The starting design is an 87-residue minibinder that rests two helices and their adjoining loops against its target, a Rieske 2Fe-2S domain-containing protein.

Target sequence: MLPIPSIAVGRSAVVDVDGTQILLCRTAAGLHATRGTCPHQNKSLEGARVRGVLVMCPWHGAMFDLDTGTSRSPQLTDRPLRIYRCVEQDGEVMIDLD

Starting binder sequence: REEQYEGKRREIKPQLPFLEDDELRFYLMALRGAVEDPEMTQAQLQASVDAIVEFVRVDGPDVTEADFAALRRLLLEFLRFAEELNQ

This is the structural model for those sequences.
């Protein structure tokens, strides 16, 4: 379990899990974990915004579905965003990197 | 420069009252980044605008189709402004 910062709905934070950069996104449904770099050009997703189940990369506006990882911006990239299973409890998170 | 981008944002924001200031700033910075990136094509610049409009459409129950048309028009105006500055 890893302690995490407070993240409001619609916001995100990058955390380091054993050397892996992970983006944590808060939706109304809960907490989602993704790789911390955008598949479009491999830039950091720090500062990404969340609306509904979508996360938007701050660099060119590429969007991804947080449930499936599917790109919603196919003209920018057709590469999916890696989604990780996570469980949140009492300000901590367990992230399954498998 | 930075002052010109800030001036343009201040001109645009009152015409998009359904967006918070920091939210509009996020979208305009993404478009600025796209224009400044030599690997981005014109089709991809249009795709960035379209992505933002689709993103704002999510969870916007009080936003009308006229508001989305205004958003798209003003984002395209900003894109052209940024292209001119980047010459």
């Amino acid at each position: 379990m890893l302690p995490i910062p407070s993240i409001a709905v619609g916001r995100s934070a990058v955390v380091d899990v054993d050397g892996t950069q992970i983006l944590l996104c808060r939706t109304a449904a809960g907490l989602h974990a993704t790789r911390g770099t955008c598949p479009h050009q491999n830039k950091s997703l720090e500062g990404a915004r969340v609306r509904g189940v979508l996360v938007m990369c701050p660099w060119h506006g590429a969007m991804f579905d947080l449930d499936t990882g599917t790109s919603r911006s196919p003209q920018l990239t057709d590469r999916p965003l890696r989604i990780y299973r996570c469980v949140e409890q009492d300000g901590e998170v367990m992230i399954d990197l498998d | 420069r930075e002052e010109q981008y800030e001036g343009k944002r201040r001109e645009i924001k009152p015409q998009l009252p359904f967006l918070e200031d920091d939210e509009l700033r996020f979208y305009l910075m993404a478009l600025r980044g796209a224009v400044e990136d030599p690997e981005m094509t014109q089709a991809q610049l249009q795709a960035s605008v379209d992505a933002i409009v689709e993103f704002v459409r999510v969870d916007g129950p009080d936003v009308t189709e006229a508001d989305f048309a205004a958003l798209r028009r003003l984002l395209l105006e900003f894109l052209r402004f940024a292209e001119e500055l980047n010459q």

Binder helix 2 runs from the target's Arg11, Arg49 and Arg51, past Met56, to the loop bearing His60. Binder helix 3 lies over the target strands carrying Met56 and Met63 and reaches Gln75 and Leu76. All structures and outcomes here are computed predictions, unconfirmed by experiment. Each variant makes replacements in the binder and is compared with the parent sequence, the best design up to that point.

## Variant 1: L24F

Q: Estimate whether L24F improves, impairs or maintains binding.

A: It likely maintains binding. Binder Leu24 is in helix 2 but has no lasting contact with the target, and neither does the larger phenylalanine. The parent sequence is kept.

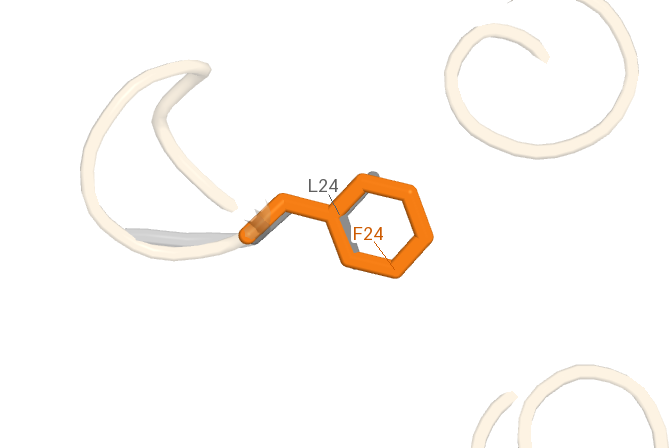
L24F is shown with the old side chain in gray and the new one in orange; target residues, blue in these close-ups, are too distant to appear here. In every panel, a dashed line is a polar contact in that particular model; some don't hold up in repeat predictions, and the text doesn't count them.

## Variant 2: F26D

Q: What is the likely effect of F26D?

A: A loss in binding is predicted. Phe26, in binder helix 2, lies against the target's Ala48, Arg49, Met56 and Pro58. Aspartate trades these contacts for a salt bridge to Arg49. Binder Glu23 also meets that arginine, while binder Ile52 loses target Met56. An added charge pair apparently cannot make up for a ring covering this largely nonpolar patch, and Phe26 stays.

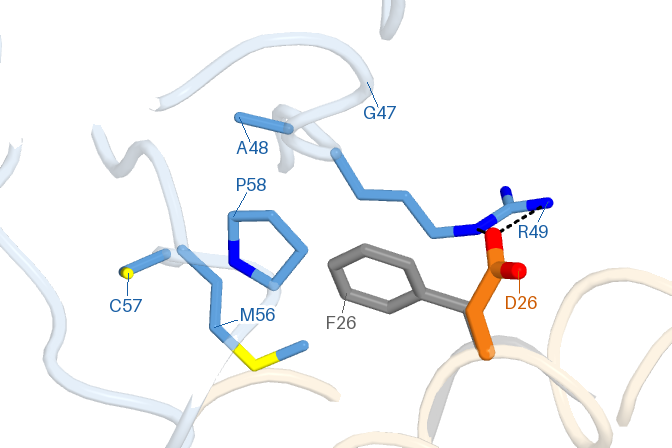
F26D is shown with target Gly47, Ala48, Arg49, Met56, Cys57 and Pro58.

## Variant 3: Y27K

Q: How is Y27K expected to bind relative to the parent sequence?

A: It is likely to be far weaker. Tyr27 in binder helix 2 rests on target Met56. Lysine gives up that contact and brings a positive charge near target Arg51. New contacts from binder Glu23 to target Arg49 and binder Asp59 to target Arg51 do not compensate. Losing the tyrosine's fit probably matters, perhaps compounded by repulsion. Tyr27 is retained.

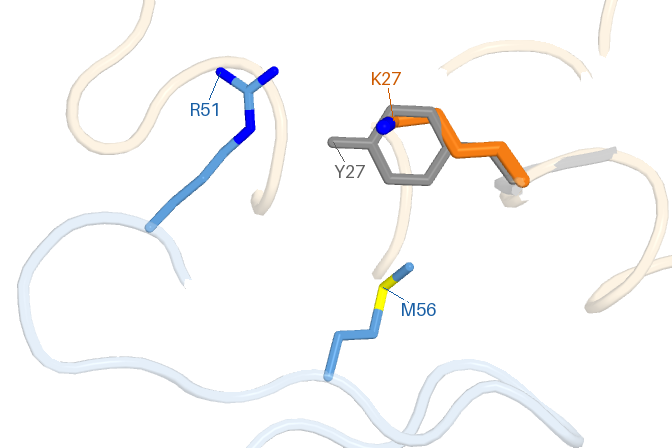
Y27K is shown with target Arg51 and Met56.

## Variant 4: E39N

Q: Is the binder predicted to be worse after E39N?

A: No, it should bind about the same. Glu39, in a binder loop, only grazes target Gln41, and asparagine makes no consistent contact. The charge at this peripheral spot seems to contribute little. The parent sequence stands.

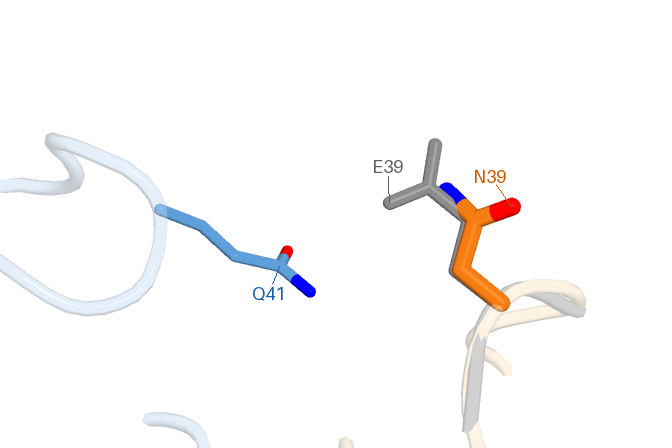
E39N is shown with target Gln41.

## Variant 5: A47Y

Q: Is A47Y likely to improve, impair or maintain binding?

A: It likely maintains binding. Ala47 in binder helix 3 touches the target's Gln75 and Leu76, and tyrosine touches the same residues. There is room for the ring, but it finds no new partner, which may be why it adds nothing. Ala47 stays.

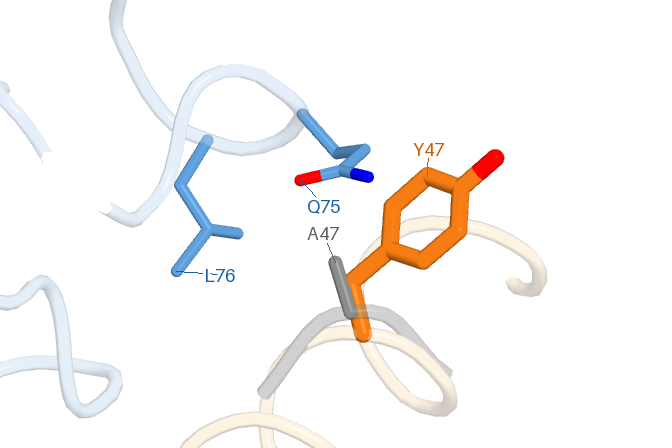
A47Y is shown with target Gln75 and Leu76.

## Variant 6: E23K, I52H and F55M

Q: What is the likely effect of E23K, I52H and F55M together?

A: A large loss in binding is predicted. In the parent sequence, Glu23 of helix 2 forms a salt bridge with target Arg51. In binder helix 3, Ile52 touches target Met56, and Phe55 nestles among the target's Arg49, Val50, Arg51, Leu54, Val55, Met56 and Met63.

The variant cannot be placed reliably on the target, so its contacts are unknown. Reversing a charge, adding polarity at a nonpolar contact and removing a broad ring could each do harm, but their effects cannot be separated. None is carried forward.

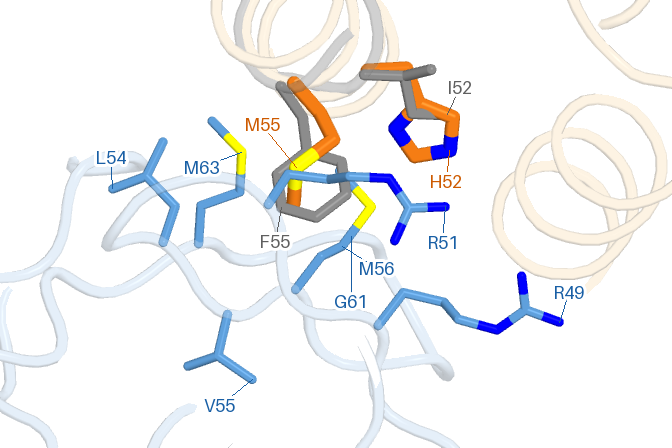
F55M and I52H are shown with target Arg49, Arg51, Leu54, Val55, Met56, Gly61 and Met63.

## Variant 7: Y27W

Q: Compared with the parent sequence, what binding is expected from Y27W?

A: It is likely to be much weaker. Tryptophan at this helix 2 position still lies against target Met56, as tyrosine does, so the contacts do not explain the drop. With lysine also faring badly, the site may need tyrosine's particular size and shape. Tyr27 remains.

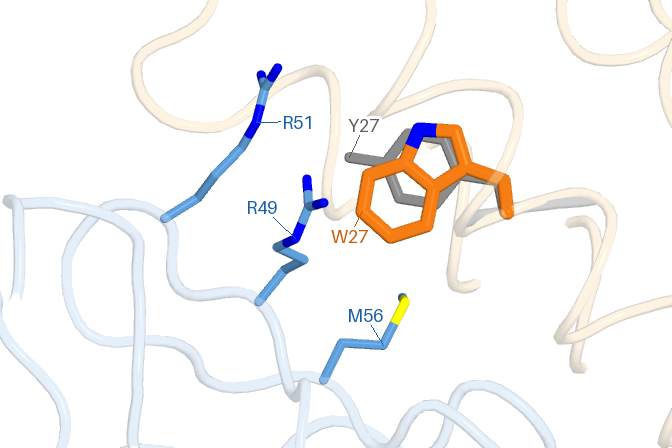
Y27W is shown with target Arg49, Arg51 and Met56.

## Variant 8: G33F

Q: Is the binder predicted to be worse after G33F?

A: No, it is predicted to bind better. Gly33 in binder helix 2 has no side chain and only skims the target's Trp59 and His60. Phenylalanine reaches across to lie against Trp59. Covering that ring plausibly helps, and replacing glycine may also steady the helix. This variant becomes the parent sequence.

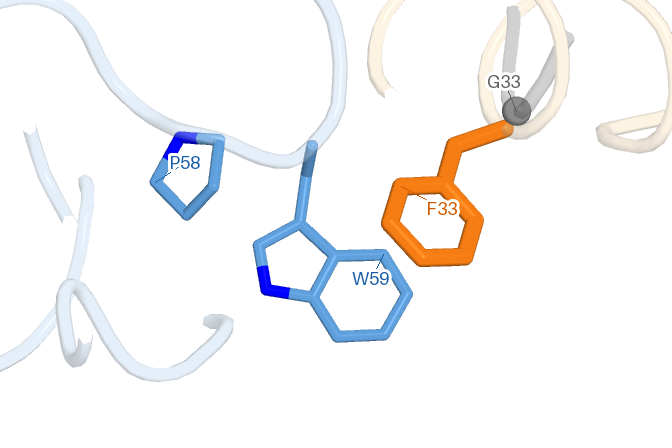
G33F is shown with target Pro58 and Trp59.

## Variant 9: R1M, F33R and P61G

Q: Estimate whether R1M, F33R and P61G together improve, impair or maintain binding.

A: They likely improve binding. Binder positions 1 and 61 lie in loops and have no stable target contact before or after. In helix 2, Arg33 keeps phenylalanine's contact with target Trp59 and adds a hydrogen bond to the backbone of target Pro58. Binder Glu54 loses touch with target Met63.

Arginine can lie along an aromatic ring while donating a hydrogen bond, which may suit this site, but no variant isolates its contribution. All three replacements enter the parent sequence.

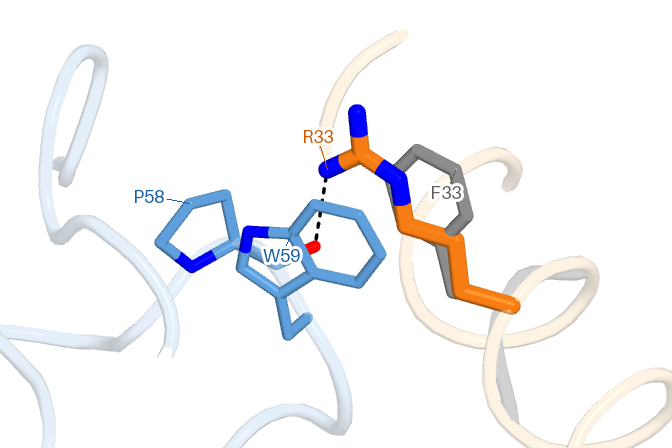
F33R is shown with target Pro58 and Trp59.

## Variant 10: D22Q, D37Y and E39D

Q: What is the likely effect of combining D22Q, D37Y and E39D?

A: The prediction is a loss in binding. Asp22 in binder helix 2 forms salt bridges with the target's Arg11 and Arg49, whereas glutamine only brushes Arg49. Binder loop residue Asp37 hydrogen bonds to the target's Gln41 and His60; tyrosine touches both but keeps only the bond to Gln41. Nearby, binder Asp39 lacks glutamate's faint contact with Gln41.

Binder Met40 also loses target His60, and binder Ala51 loses target Met63, though binder Glu54 regains it. Disruption around His60 is a possible cause, but no single replacement can be blamed. The parent sequence is unchanged.

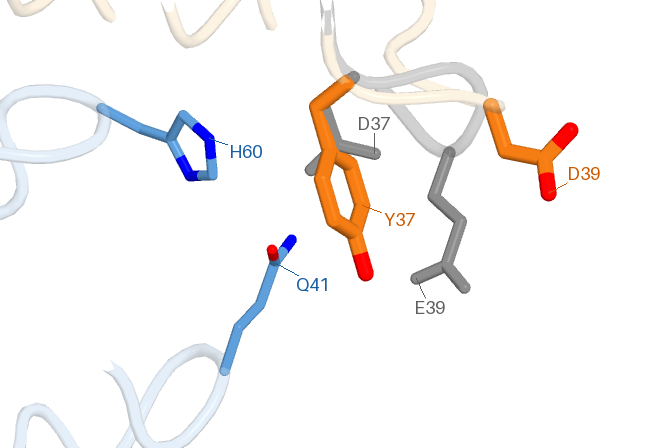
D37Y and E39D are shown with target Gln41 and His60.

## Variant 11: A51Y

Q: How is A51Y expected to bind relative to the parent sequence?

A: Binding is likely improved. Ala51 in binder helix 3 touches only target Met63. Tyrosine keeps that contact, extends along the target's Ser73, Pro74, Gln75 and Leu76, and hydrogen bonds to the Gln75 backbone.

Around it, binder Gln44 also bonds to that backbone, binder Met40 gains target Leu76 as binder Ala47 loses it, and binder Glu54 returns to target Met63. The ring and its hydroxyl appear to fill space that alanine leaves empty. A51Y joins the parent sequence.

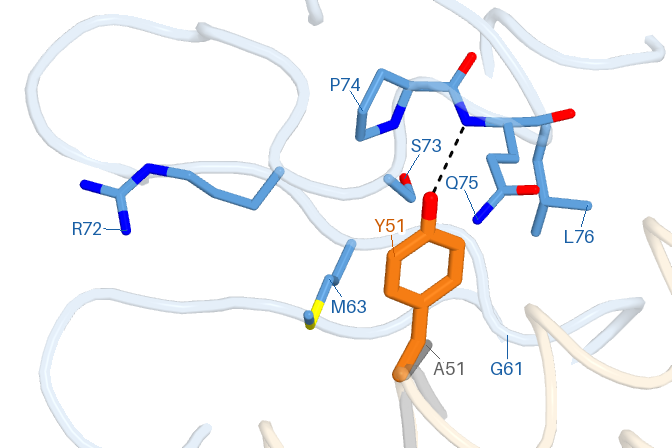
A51Y is shown with target Gly61, Met63, Arg72, Ser73, Pro74, Gln75 and Leu76.

## Variant 12: M40I

Q: Is the binder predicted to be worse after M40I?

A: No, its predicted binding is about the same. Met40, in a binder loop, spans the target's His60 and Leu76. The shorter, branched isoleucine holds only His60, suggesting that the reach to Leu76 is dispensable. Met40 is kept.

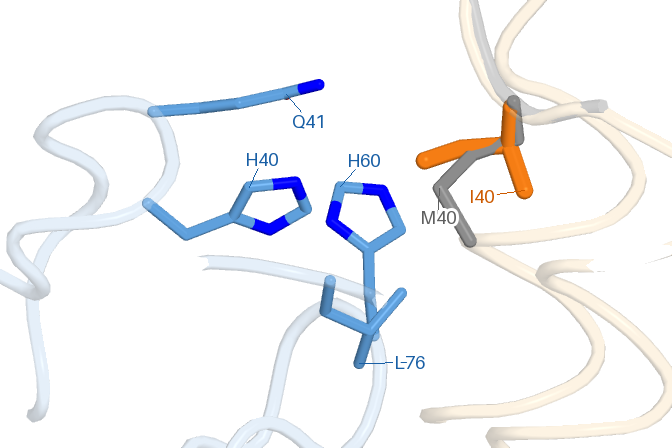
M40I is shown with target His40, Gln41, His60 and Leu76.

## Variant 13: S48A

Q: Is S48A likely to improve, impair or maintain binding?

A: It likely maintains binding. Ser48 in binder helix 3 hydrogen bonds to the backbone of target His60. Alanine lacks the hydroxyl and makes only slight contact there. The bond may be worth little, or alanine's preference for helices may offset its loss. Ser48 stays.

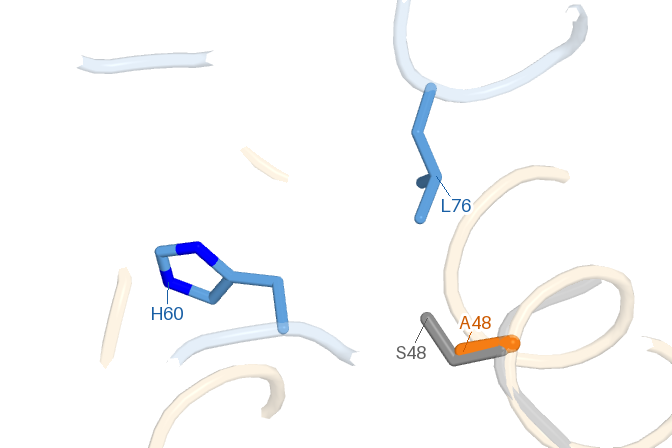
S48A is shown with target His60 and Leu76.

## Variant 14: G60M

Q: What is the likely effect of G60M?

A: No real change is expected. Binder loop residue Gly60 hardly reaches target Arg51. Methionine settles against it, but binder Asp59 loses its hydrogen bond to the backbone of target Gly52. The two effects may cancel, and the parent sequence is retained.

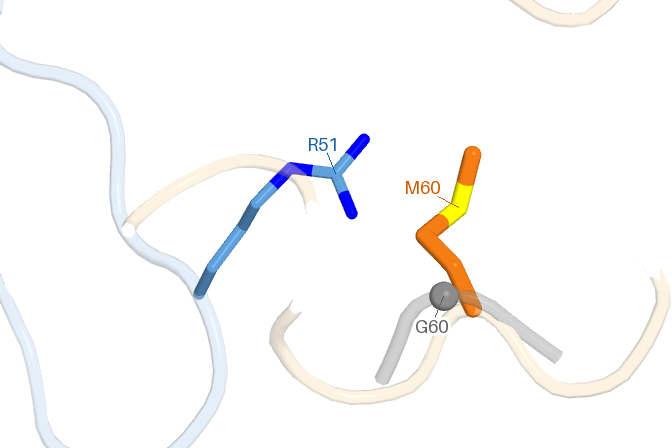
G60M is shown with target Arg51.

## Variant 15: V58A

Q: Compared with the parent sequence, what binding is expected from V58A?

A: It is likely comparable. In the parent sequence, loop residue Val58 leans on target Arg51 and bonds to it through the backbone. Alanine touches target Leu54 instead, while binder Asp59 takes over both Arg51 interactions and releases target Gly52. The loop seems able to rearrange at little cost. Val58 remains.

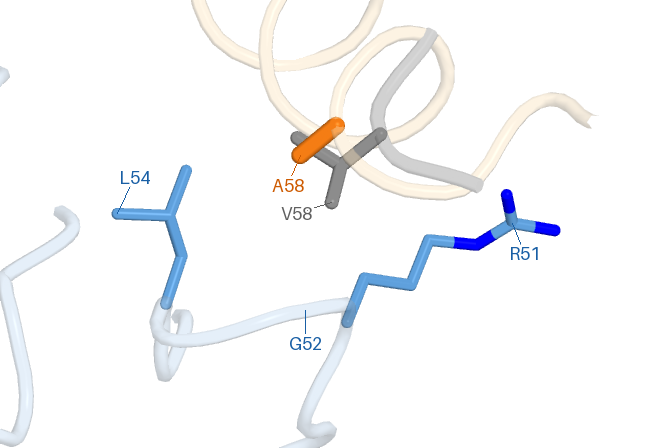
V58A is shown with target Arg51, Gly52 and Leu54.

## Variant 16: D22S

Q: Is the binder predicted to be worse after D22S?

A: No, it should bind about the same. In binder helix 2, serine exchanges aspartate's salt bridges with the target's Arg11 and Arg49 for a hydrogen bond to Arg49. Negative charge therefore seems optional here, so its removal alone is unlikely to explain variant 10. Asp22 is kept.

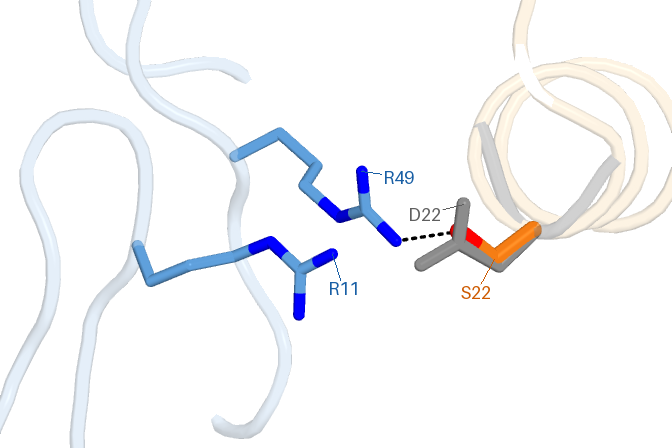
D22S is shown with target Arg11 and Arg49.

## Variant 17: E54Y

Q: Estimate whether E54Y improves, impairs or maintains binding.

A: It likely maintains binding. Glu54 in binder helix 3 touches target Met63. Tyrosine keeps this, adds contact with target Leu54 and hydrogen bonds to target Arg72, while binder Val58 loses its backbone bond to target Arg51. The extra contacts bring no net predicted benefit, and the parent sequence stands.

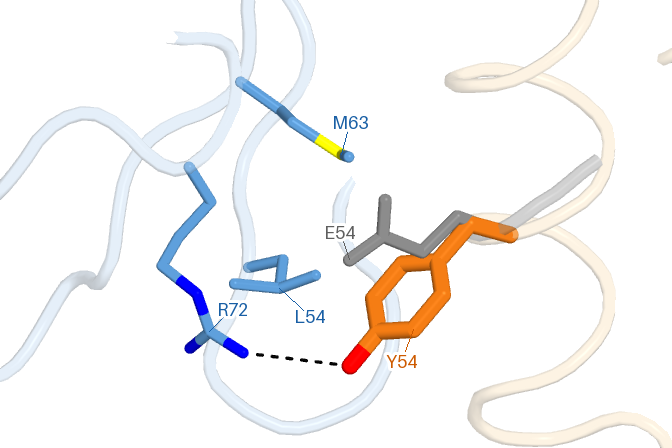
E54Y is shown with target Leu54, Met63 and Arg72.

## Variant 18: E54V

Q: What is the likely effect of E54V?

A: There is likely no real change. Valine in this helix 3 position touches target Met63, as glutamate does. Acidic, aromatic and small nonpolar side chains all fare alike, suggesting a permissive site. Glu54 stays.

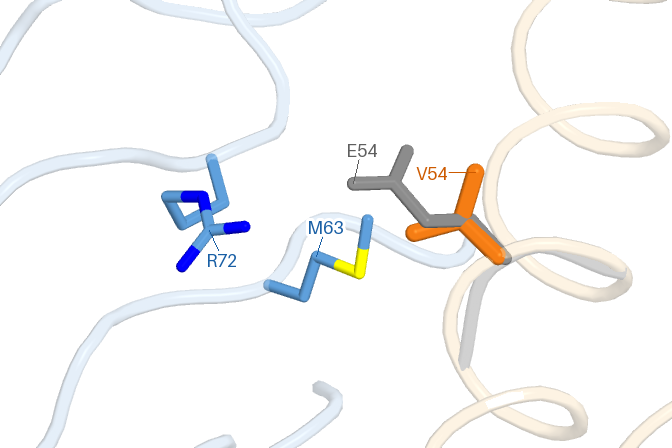
E54V is shown with target Met63 and Arg72.

## The resulting design

The best design overall is variant 11, which differs from the start by R1M, G33R, A51Y and P61G. It is predicted to bind far better than the starting design, and its interface is modelled with confidence.

Final binder sequence: MEEQYEGKRREIKPQLPFLEDDELRFYLMALRRAVEDPEMTQAQLQASVDYIVEFVRVDGGDVTEADFAALRRLLLEFLRFAEELNQ

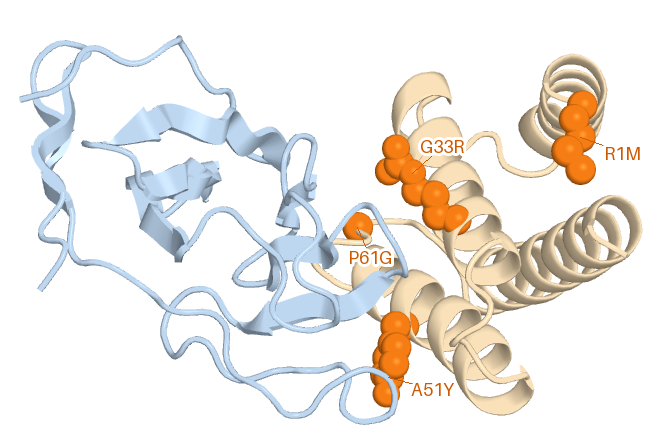
The whole final complex is shown with the target in pale blue, the binder in pale orange and side chains that differ from the start as orange spheres.

## What this target wants from a binder

The predictions favor nonpolar cover around target Met56, supplied by binder Phe26, Tyr27, Ile52 and Phe55. They disfavor aspartate at 26 and strongly disfavor both lysine and tryptophan at 27. Ile52, Phe55 and the salt bridge from binder Glu23 to target Arg51 look worth preserving, though they are tested only together.

Predicted gains come with larger side chains that reach uncovered target surface. Binder position 33 favors a side chain that can lie on target Trp59, either phenylalanine or the arginine of the best design. Binder position 51 favors tyrosine, stretching from target Met63 to the loop from Ser73 to Leu76. Binder Asp37, bonded to the target's Gln41 and His60, is a cautious choice to keep, since it changes only in a combination predicted to weaken binding.

Binder positions 22, 24, 39, 40, 47, 48, 54, 58 and 60 each tolerate a replacement with little predicted effect, so extra bulk or contacts there need not help. Above all, the predictions favor leaving the fit around target Met56 intact, avoiding new charges there, and extending the binder toward the target's Trp59 and Gln75 loops.